Mutations at the interface between an antibody Fv and a MerR HTH family regulatory protein

The surface that this antibody Fv covers on its target, a MerR HTH family regulatory protein, is part helix and part loop, and it mixes nonpolar side chains with arginines. All structures and binding effects described here are computed estimates, and none has been tested experimentally.

Target sequence: MGLEGKAGEVAGPDARLVPTGLAALAAGVSAATIRKWASRGKIKRFGTPRRALYDLNELMLLIDDEGASR

Starting Fv sequences: VH: QITLKESGPTLVKPTQTLTLTCTFSGFSLNTILMVVSWIRQPPGKALEWLASIWYFGLKLNNPSLKSRLTVTKDTSKNQVVLTMTNMDPVDTATYYCAREAFDIESDEDSLIWGQGTLVTVSS VL: DIQMTQSPSSLSTSVGDRVTITCRASQDIDDNLAWYQQKPGKAPKLLIYAADSRASGVASRFSGSGSGTDFTFTISSLQPEDVATYFCQQEDYAPDTFGQGTKLEIK

This is the structural model for those sequences.
Amino acid sequence: MGLEGKAGEVAGPDARLVPTGLAALAAGVSAATIRKWASRGKIKRFGTPRRALYDLNELMLLIDDEGASR
Amino acid sequence: QITLKESGPTLVKPTQTLTLTCTFSGFSLNTILMVVSWIRQPPGKALEWLASIWYFGLKLNNPSLKSRLTVTKDTSKNQVVLTMTNMDPVDTATYYCAREAFDIESDEDSLIWGQGTLVTVSS
Amino acid sequence: DIQMTQSPSSLSTSVGDRVTITCRASQDIDDNLAWYQQKPGKAPKLLIYAADSRASGVASRFSGSGSGTDFTFTISSLQPEDVATYFCQQEDYAPDTFGQGTKLEIK
Repeated sequence: MGLEGKAGEVAGPDARLVPTGLAALAAGVSAATIRKWASRGKIKRFGTPRRALYDLNELMLLIDDEGASR
Repeated sequence: QITLKESGPTLVKPTQTLTLTCTFSGFSLNTILMVVSWIRQPPGKALEWLASIWYFGLKLNNPSLKSRLTVTKDTSKNQVVLTMTNMDPVDTATYYCAREAFDIESDEDSLIWGQGTLVTVSS
Repeated sequence: DIQMTQSPSSLSTSVGDRVTITCRASQDIDDNLAWYQQKPGKAPKLLIYAADSRASGVASRFSGSGSGTDFTFTISSLQPEDVATYFCQQEDYAPDTFGQGTKLEIK
């Protein structure tokens, strides 16, 4: 039995993985919003169950797209 | 065993530039998925974050210290270097480097601090 | 800047007693709060992250709770080796800020 969100996913060599707090800062949103986006599959969660990591590259693309849609 | 050691001058005169080096043993700075930070603690006072450098080159400085701080990484020497300009007696503190690794296999050693080095700024 | 206010600034109590230390953030930081232990002449040791999660290898007598602006750190039964200064730290970034510390002593 694996943990949901555990780091079974392999980040690409160009990934810029950061913890939730820095991801939130870079995106201009709350950490709760980052977690919500991950749970809804809008961004991939990397890292371990105790330490989530997010790819800044993926996050910036999401923000540009979400900004255009809003 | 992974260790970090801060080195540099222990006495600096006001207005001089401080250069501190954090040297890593037991792993290579070529290892991805980490951040190295500099933190200081004036005697009897709270810790204060100074600057960080991420494995992919992102650098963040404490905005309260403006452009006084420069952090760089030298992977060939396995070192991270902090430069702090225009030192003042209020900058007297113990300076630490710390590393947080995000590797799943290293979860147990994810956050490691150096021993710290006291820097005194006085005339 | 997010200001972290710790209480009390010092505490003297007996082995076996329950110890409670609080930390208040000047604005909502969700659960982005860590607790550290620091002994004289040593670097801080992380005990609790994300407000309530124990770091690897940390004894179960240490716990944390809270969210938003009010956070609590508890030692369920004080041991002699727990004499130290304890700090909270907010991790909601830019800049990371620390509480002023609580010095814990055994009487």

Numbering is sequential along each chain and follows no antibody convention. At the start, CDR-H2 lies against target Ala15 to Pro19, Leu22 and Leu56, while CDR-H3 reaches Thr48, Arg51 and Leu53. The light chain meets target Gly21, Leu25, Arg35 and Arg50. Each trial is compared with the template, the best design so far.

Trial 1 puts glycine in place of light-chain Ala55 and tyrosine in place of light-chain Asp96, neither of which touches the target consistently. Of template and variant, the better predicted binder is the template. The variant cannot be placed reliably, and the contacts offer no explanation.

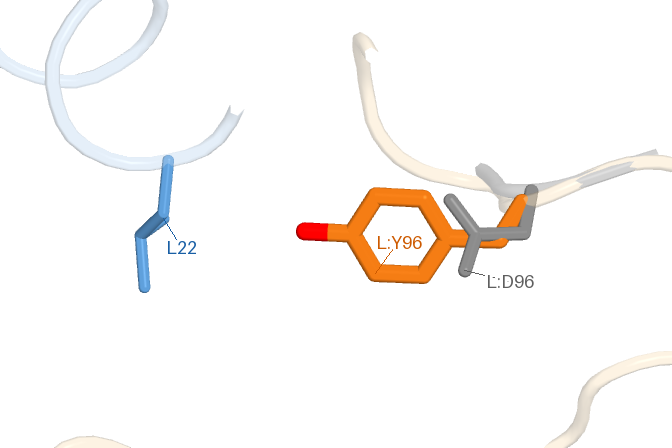
Tyrosine (orange) in place of light-chain Asp96 (gray) is overlaid on the template pose, with target Leu22 (blue). Throughout, dashed lines are the polar contacts of just the one model drawn; the discussion ignores those that don't recur across predictions.

Trial 2 puts tyrosine in place of light-chain Asp30, glutamine in place of light-chain Asn32 and glutamate in place of light-chain Asp92. Only Asp30 has a steady contact, a salt bridge with target Arg35. Following these mutations, the Fv is predicted to bind more weakly. Its pose is uncertain. Losing an acid beside Arg35 is a plausible cause, though not isolated.

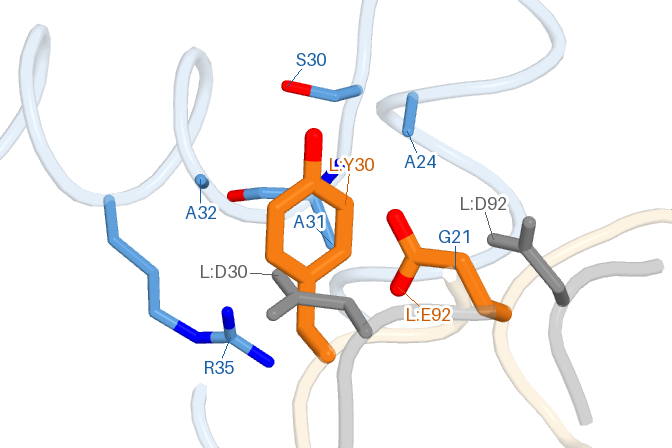
Glutamate in place of light-chain Asp92 and tyrosine in place of light-chain Asp30 are overlaid on the template pose, with target Gly21, Ala31, Ala32 and Arg35.

Trial 3 puts tryptophan in place of light-chain Asp30, the partner of target Arg35, and leucine in place of light-chain Tyr93, which rests against target Gly21 and Leu25. This variant is expected to bind the target worse. No dependable pose emerges, but tryptophan, like tyrosine, cannot supply the lost charge.

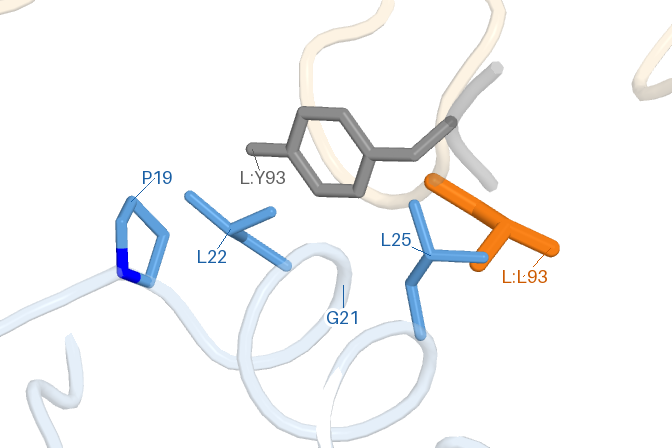
Leucine in place of light-chain Tyr93 is shown with target Pro19, Gly21, Leu22 and Leu25.

Trial 4 puts arginine in place of the same light-chain Tyr93 and valine in place of heavy-chain Phe56. The phenylalanine covers target Arg16, Val18 and Leu56, and its backbone hydrogen-bonds to Arg16. The prediction, in short, is likely worse binding. The new contacts are unresolved. Valine may be too small for that patch, or arginine may be unwelcome near a basic surface.

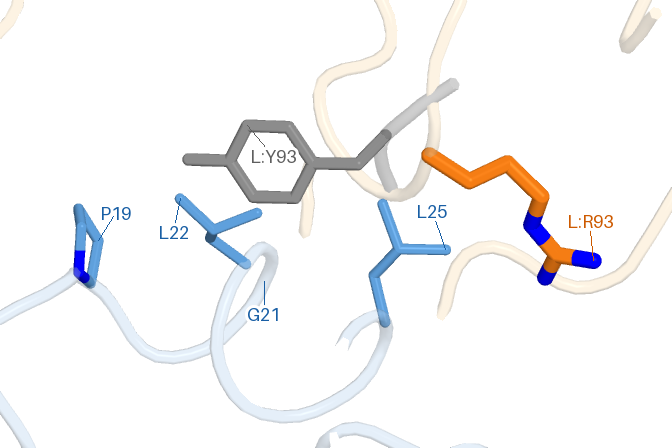
Arginine in place of light-chain Tyr93 is overlaid on the template pose, with target Gly21, Leu22 and Leu25.

Trial 5 puts tyrosine in place of heavy-chain Trp54, tyrosine in place of heavy-chain Asp103 and valine in place of light-chain Tyr93. Trp54 lies on target Val18, Pro19 and Leu22, Tyr93 lies on target Gly21 and Leu25, and Asp103 has no regular partner. With these mutations, the modeled Fv appears to bind more tightly, and it becomes the template. Tyr54 keeps the tryptophan's contacts, Tyr103 grazes target Thr48, and Val93 brushes target Gly21 and Ala31. The pose shifts: heavy-chain Glu100 gains a salt bridge with target Arg50, and heavy-chain Phe102 trades target Pro19 for Leu17, from which heavy-chain Leu33 withdraws. This reseating may explain the gain, but no single mutation can be credited.

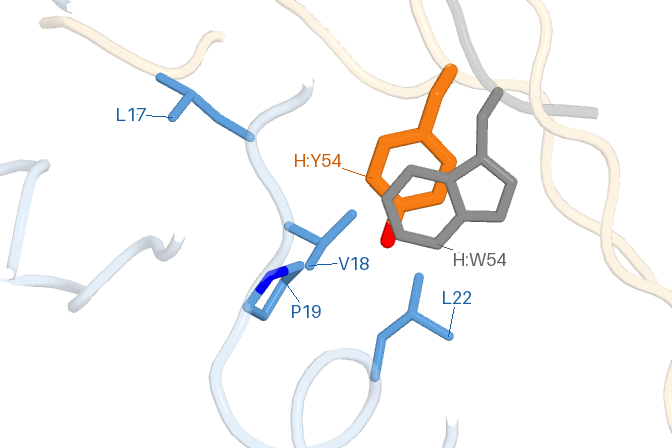
Tyrosine in place of heavy-chain Trp54 is shown with target Leu17, Val18, Pro19 and Leu22.

Trial 6 puts phenylalanine in place of heavy-chain Tyr55 and tyrosine in place of light-chain Asp92. Tyr55 hydrogen-bonds to the target backbone at Ala15 and Leu17. Asp92 now pairs with target Arg35 and shares a backbone hydrogen bond with target Gly21. As modeled, these mutations appear to impair binding greatly. The pose is unreliable, but each removes a polar group that probably matters, a hydroxyl in one case and a carboxylate in the other.

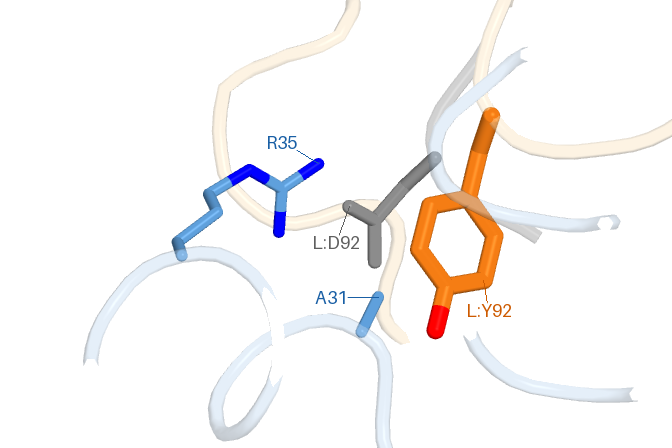
Tyrosine in place of light-chain Asp92 is shown with target Ala31 and Arg35.

Trial 7 puts glycine in place of heavy-chain Glu100, arginine in place of heavy-chain Tyr103 and aspartate in place of light-chain Glu91. Glu100 forms salt bridges with target Arg50 and Arg51, Glu91 also pairs with Arg51, and Tyr103 grazes target Thr48. Of the two designs, the template is by far the better predicted binder. The variant has no trustworthy pose. A more positive, more flexible CDR-H3 may suit these arginines poorly, and aspartate may fall short of Arg51.

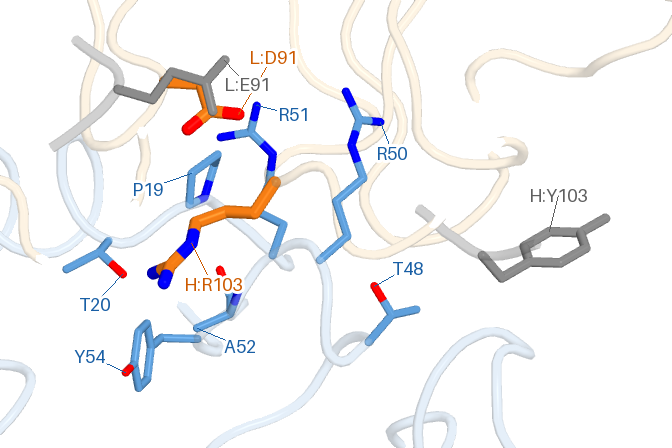
Arginine in place of heavy-chain Tyr103 and aspartate in place of light-chain Glu91 are overlaid on the template pose, with target Thr48, Arg50 and Arg51.

Trial 8 puts threonine in place of heavy-chain Tyr55, which bonds to the target backbone, and alanine in place of heavy-chain Ser110, which skims target Arg50. Following these mutations, predicted binding is much weaker. The geometry is uncertain, but a second large loss involving Tyr55 suggests that its hydroxyl is needed at the reach the ring provides.

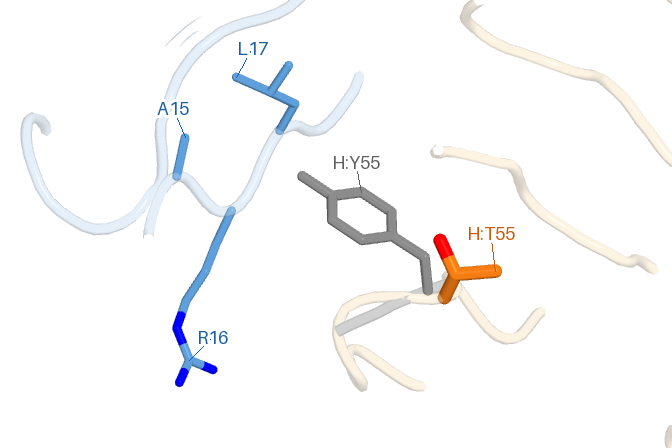
Threonine in place of heavy-chain Tyr55 is overlaid on the template pose, with target Ala15, Arg16 and Leu17.

Trial 9 puts tryptophan in place of heavy-chain Tyr54, which covers target Val18, Pro19 and Leu22, and valine in place of heavy-chain Ile104, which brushes target Gly5 and Lys6. The variant is computed to bind far worse. Tryptophan covers the same patch and valine just reaches target Thr48, but heavy-chain Phe102 loses target Leu17. The larger ring may fit the shifted pose less well, although the valine could also be responsible.

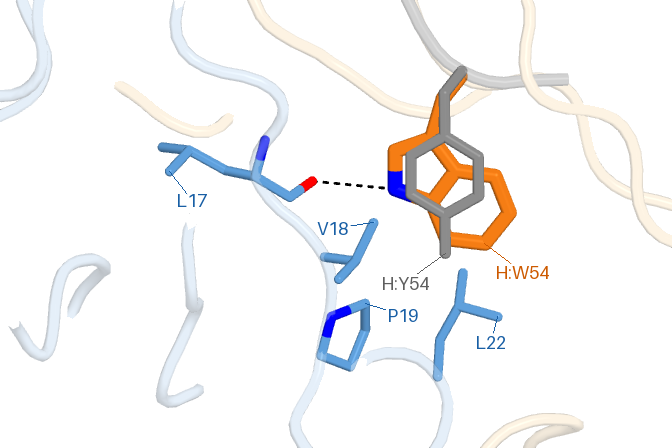
Tryptophan in place of heavy-chain Tyr54 is shown with target Leu17, Val18, Pro19 and Leu22.

Trial 10 makes three heavy-chain mutations: leucine in place of Phe102, serine in place of Ile104 and tyrosine in place of Leu111. Phe102 sits against target Leu17 and Leu53, while Ile104 lightly touches target Gly5 and Lys6, and Leu111 skims target Arg50. In brief, the prediction is likely worse binding. Leu102 keeps only Leu53, Ser104 has no lasting contact, and Tyr111 still skims Arg50. Reduced nonpolar coverage is a reasonable explanation.

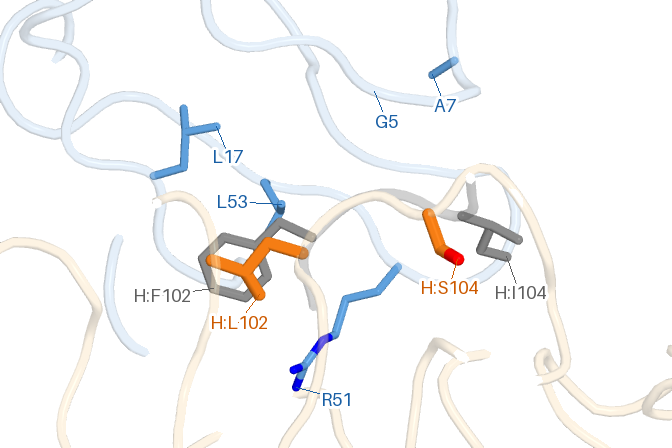
Leucine in place of heavy-chain Phe102 and serine in place of heavy-chain Ile104 are shown with target Gly5, Leu17, Arg51 and Leu53.

Trial 11 puts aspartate in place of heavy-chain Ser110, at the edge of target Arg50, and lysine in place of light-chain Asp92, the partner of target Gly21 and Arg35. With these mutations, the modeled Fv appears to bind less tightly. Asp110 grazes target Thr48, Lys92 only brushes Gly21, and light-chain Asp30 no longer lies against Arg35. The charge reversal probably repels that arginine.

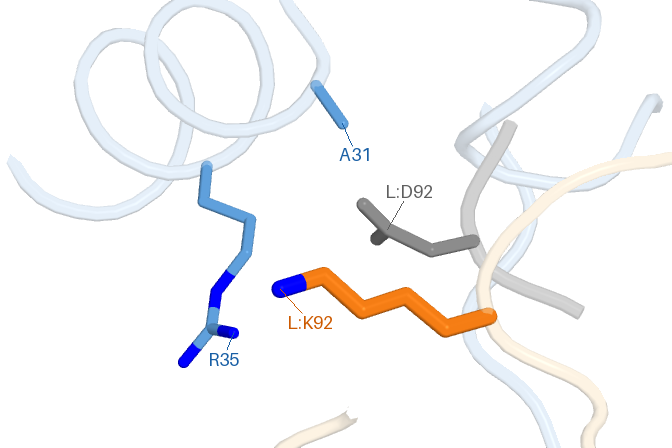
Lysine in place of light-chain Asp92 is shown with target Ala31 and Arg35.

Trial 12 puts isoleucine in place of heavy-chain Leu33, which just reaches target Leu17, and glutamate in place of light-chain Asp92, which bonds to target Gly21 and Arg35. The modeled pair appears to enhance binding, and both mutations are carried forward. Ile33 has no steady contact. Glu92 gives up the Gly21 bond but keeps the salt bridge and rests against target Ala31, so its extra methylene may add packing while preserving charge. Glutamate also featured in trial 2, but on another template and without light-chain Asp30.

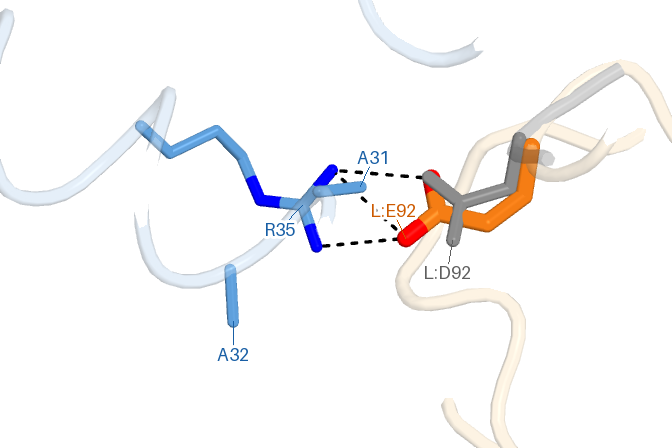
Glutamate in place of light-chain Asp92 is shown with target Ala31, Ala32 and Arg35.

Trial 13 puts glutamine in place of heavy-chain Ile104 and aspartate in place of heavy-chain Leu111, which lightly touch target Leu3 and Arg50, respectively. Between template and variant, the prediction strongly favors the template. Neither new residue holds a contact, and the pose shifts so that Arg50 leaves heavy-chain Glu100 for light-chain Asp52 and Ser53. The polar replacements may disturb the shape of CDR-H3.

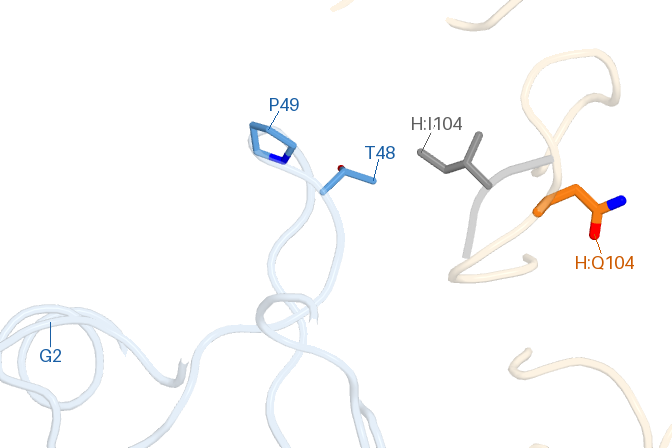
Glutamine in place of heavy-chain Ile104 is shown with target Gly2, Thr48 and Pro49.

Trial 14 puts glutamine in place of heavy-chain Glu100, which pairs with target Arg50 and Arg51, and threonine in place of heavy-chain Ile104, beside target Leu3. The variant is predicted to bind about as well, and the template stays. Gln100 only grazes Arg51 and Thr104 has no regular partner, but heavy-chain Ile33 and Tyr103 settle against target Leu17 and Leu53, respectively. This packing may offset the lost salt bridges, and the charge of Glu100 alone seems unlikely to explain trial 7.

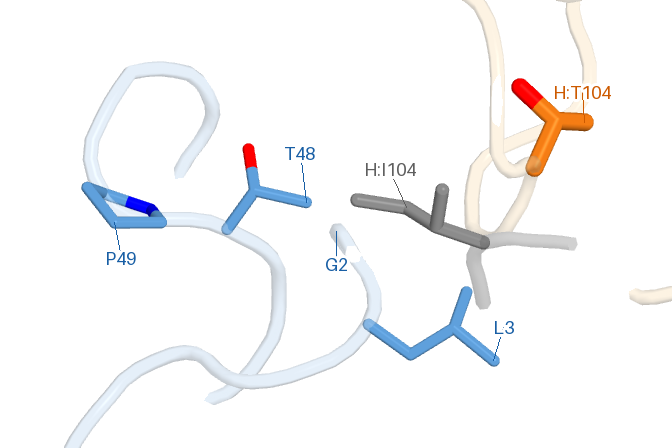
Threonine in place of heavy-chain Ile104 is shown with target Gly2, Leu3, Thr48 and Pro49.

Trial 15 puts asparagine in place of heavy-chain Ala101, which brushes target Thr48, and phenylalanine in place of light-chain Ala94, which has no steady contact. The computed result, in short, is likely better binding, and the variant becomes the template. Asn101 makes no lasting contact, whereas Phe94 lies against target Leu25. Covering that leucine is the likelier source of the gain, though the mutations are not separated.

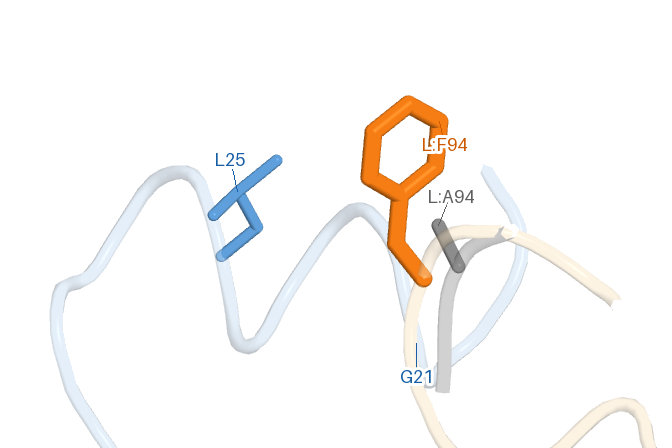
Phenylalanine in place of light-chain Ala94 is shown with target Gly21 and Leu25.

Trial 16 puts aspartate in place of heavy-chain Ile32, which rests on target Met1, and asparagine in place of heavy-chain Ser106, which has no regular partner. With these mutations, the modeled Fv appears to bind more tightly, and both are kept. Neither new residue touches the target consistently. Heavy-chain Phe102 gains target Arg51, and heavy-chain Tyr103 leaves target Leu3 to lie against Gly47 and hydrogen-bond to its backbone. The benefit is therefore probably indirect.

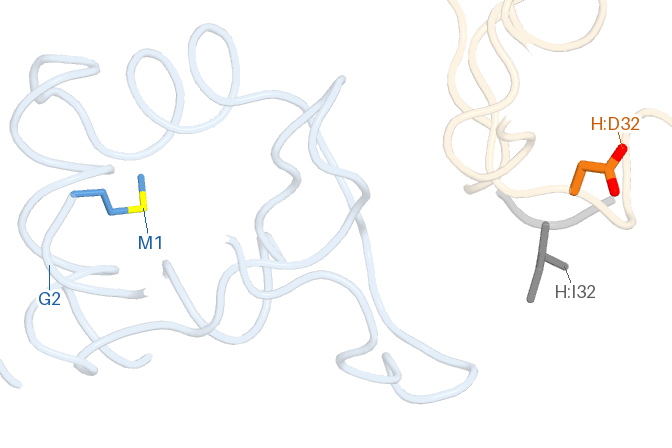
Aspartate in place of heavy-chain Ile32 is shown with target Met1 and Gly2.

The best design overall combines the mutations of trials 5, 12, 15 and 16. It is predicted to bind far better than the starting Fv, through a confidently modeled interface.

Final Fv sequences: VH: QITLKESGPTLVKPTQTLTLTCTFSGFSLNTDIMVVSWIRQPPGKALEWLASIYYFGLKLNNPSLKSRLTVTKDTSKNQVVLTMTNMDPVDTATYYCARENFYIENDEDSLIWGQGTLVTVSS VL: DIQMTQSPSSLSTSVGDRVTITCRASQDIDDNLAWYQQKPGKAPKLLIYAADSRASGVASRFSGSGSGTDFTFTISSLQPEDVATYFCQQEEVFPDTFGQGTKLEIK

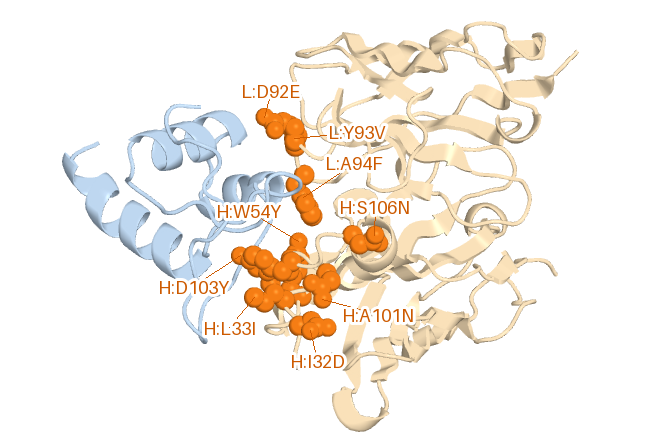
The whole final complex is shown with the target in pale blue, the Fv in pale orange and the side chains that differ from the start as orange spheres.

The predictions favor aromatic cover for the target's nonpolar surface. Heavy-chain Tyr54 lies on target Val18, Pro19 and Leu22, heavy-chain Phe56 on target Val18 and Leu56, heavy-chain Phe102 and Tyr103 on target Leu53, and light-chain Phe94 on target Leu25. Tyrosine suits heavy-chain positions 55 and 103, where it can hydrogen-bond to the target backbone.

They also favor acids facing the target's arginines: light-chain Asp30 and Glu92 at Arg35, light-chain Glu91 and heavy-chain Glu100 at Arg51, and heavy-chain Asp107 at Arg50. Of these, Glu100 appears able to give way to glutamine. Because every trial combines mutations, the cautions are inferences, but the predictions argue against removing the acids beside target Arg35, replacing heavy-chain Tyr55, shrinking heavy-chain Phe56 or Phe102, and bringing positive charge to this arginine-rich surface.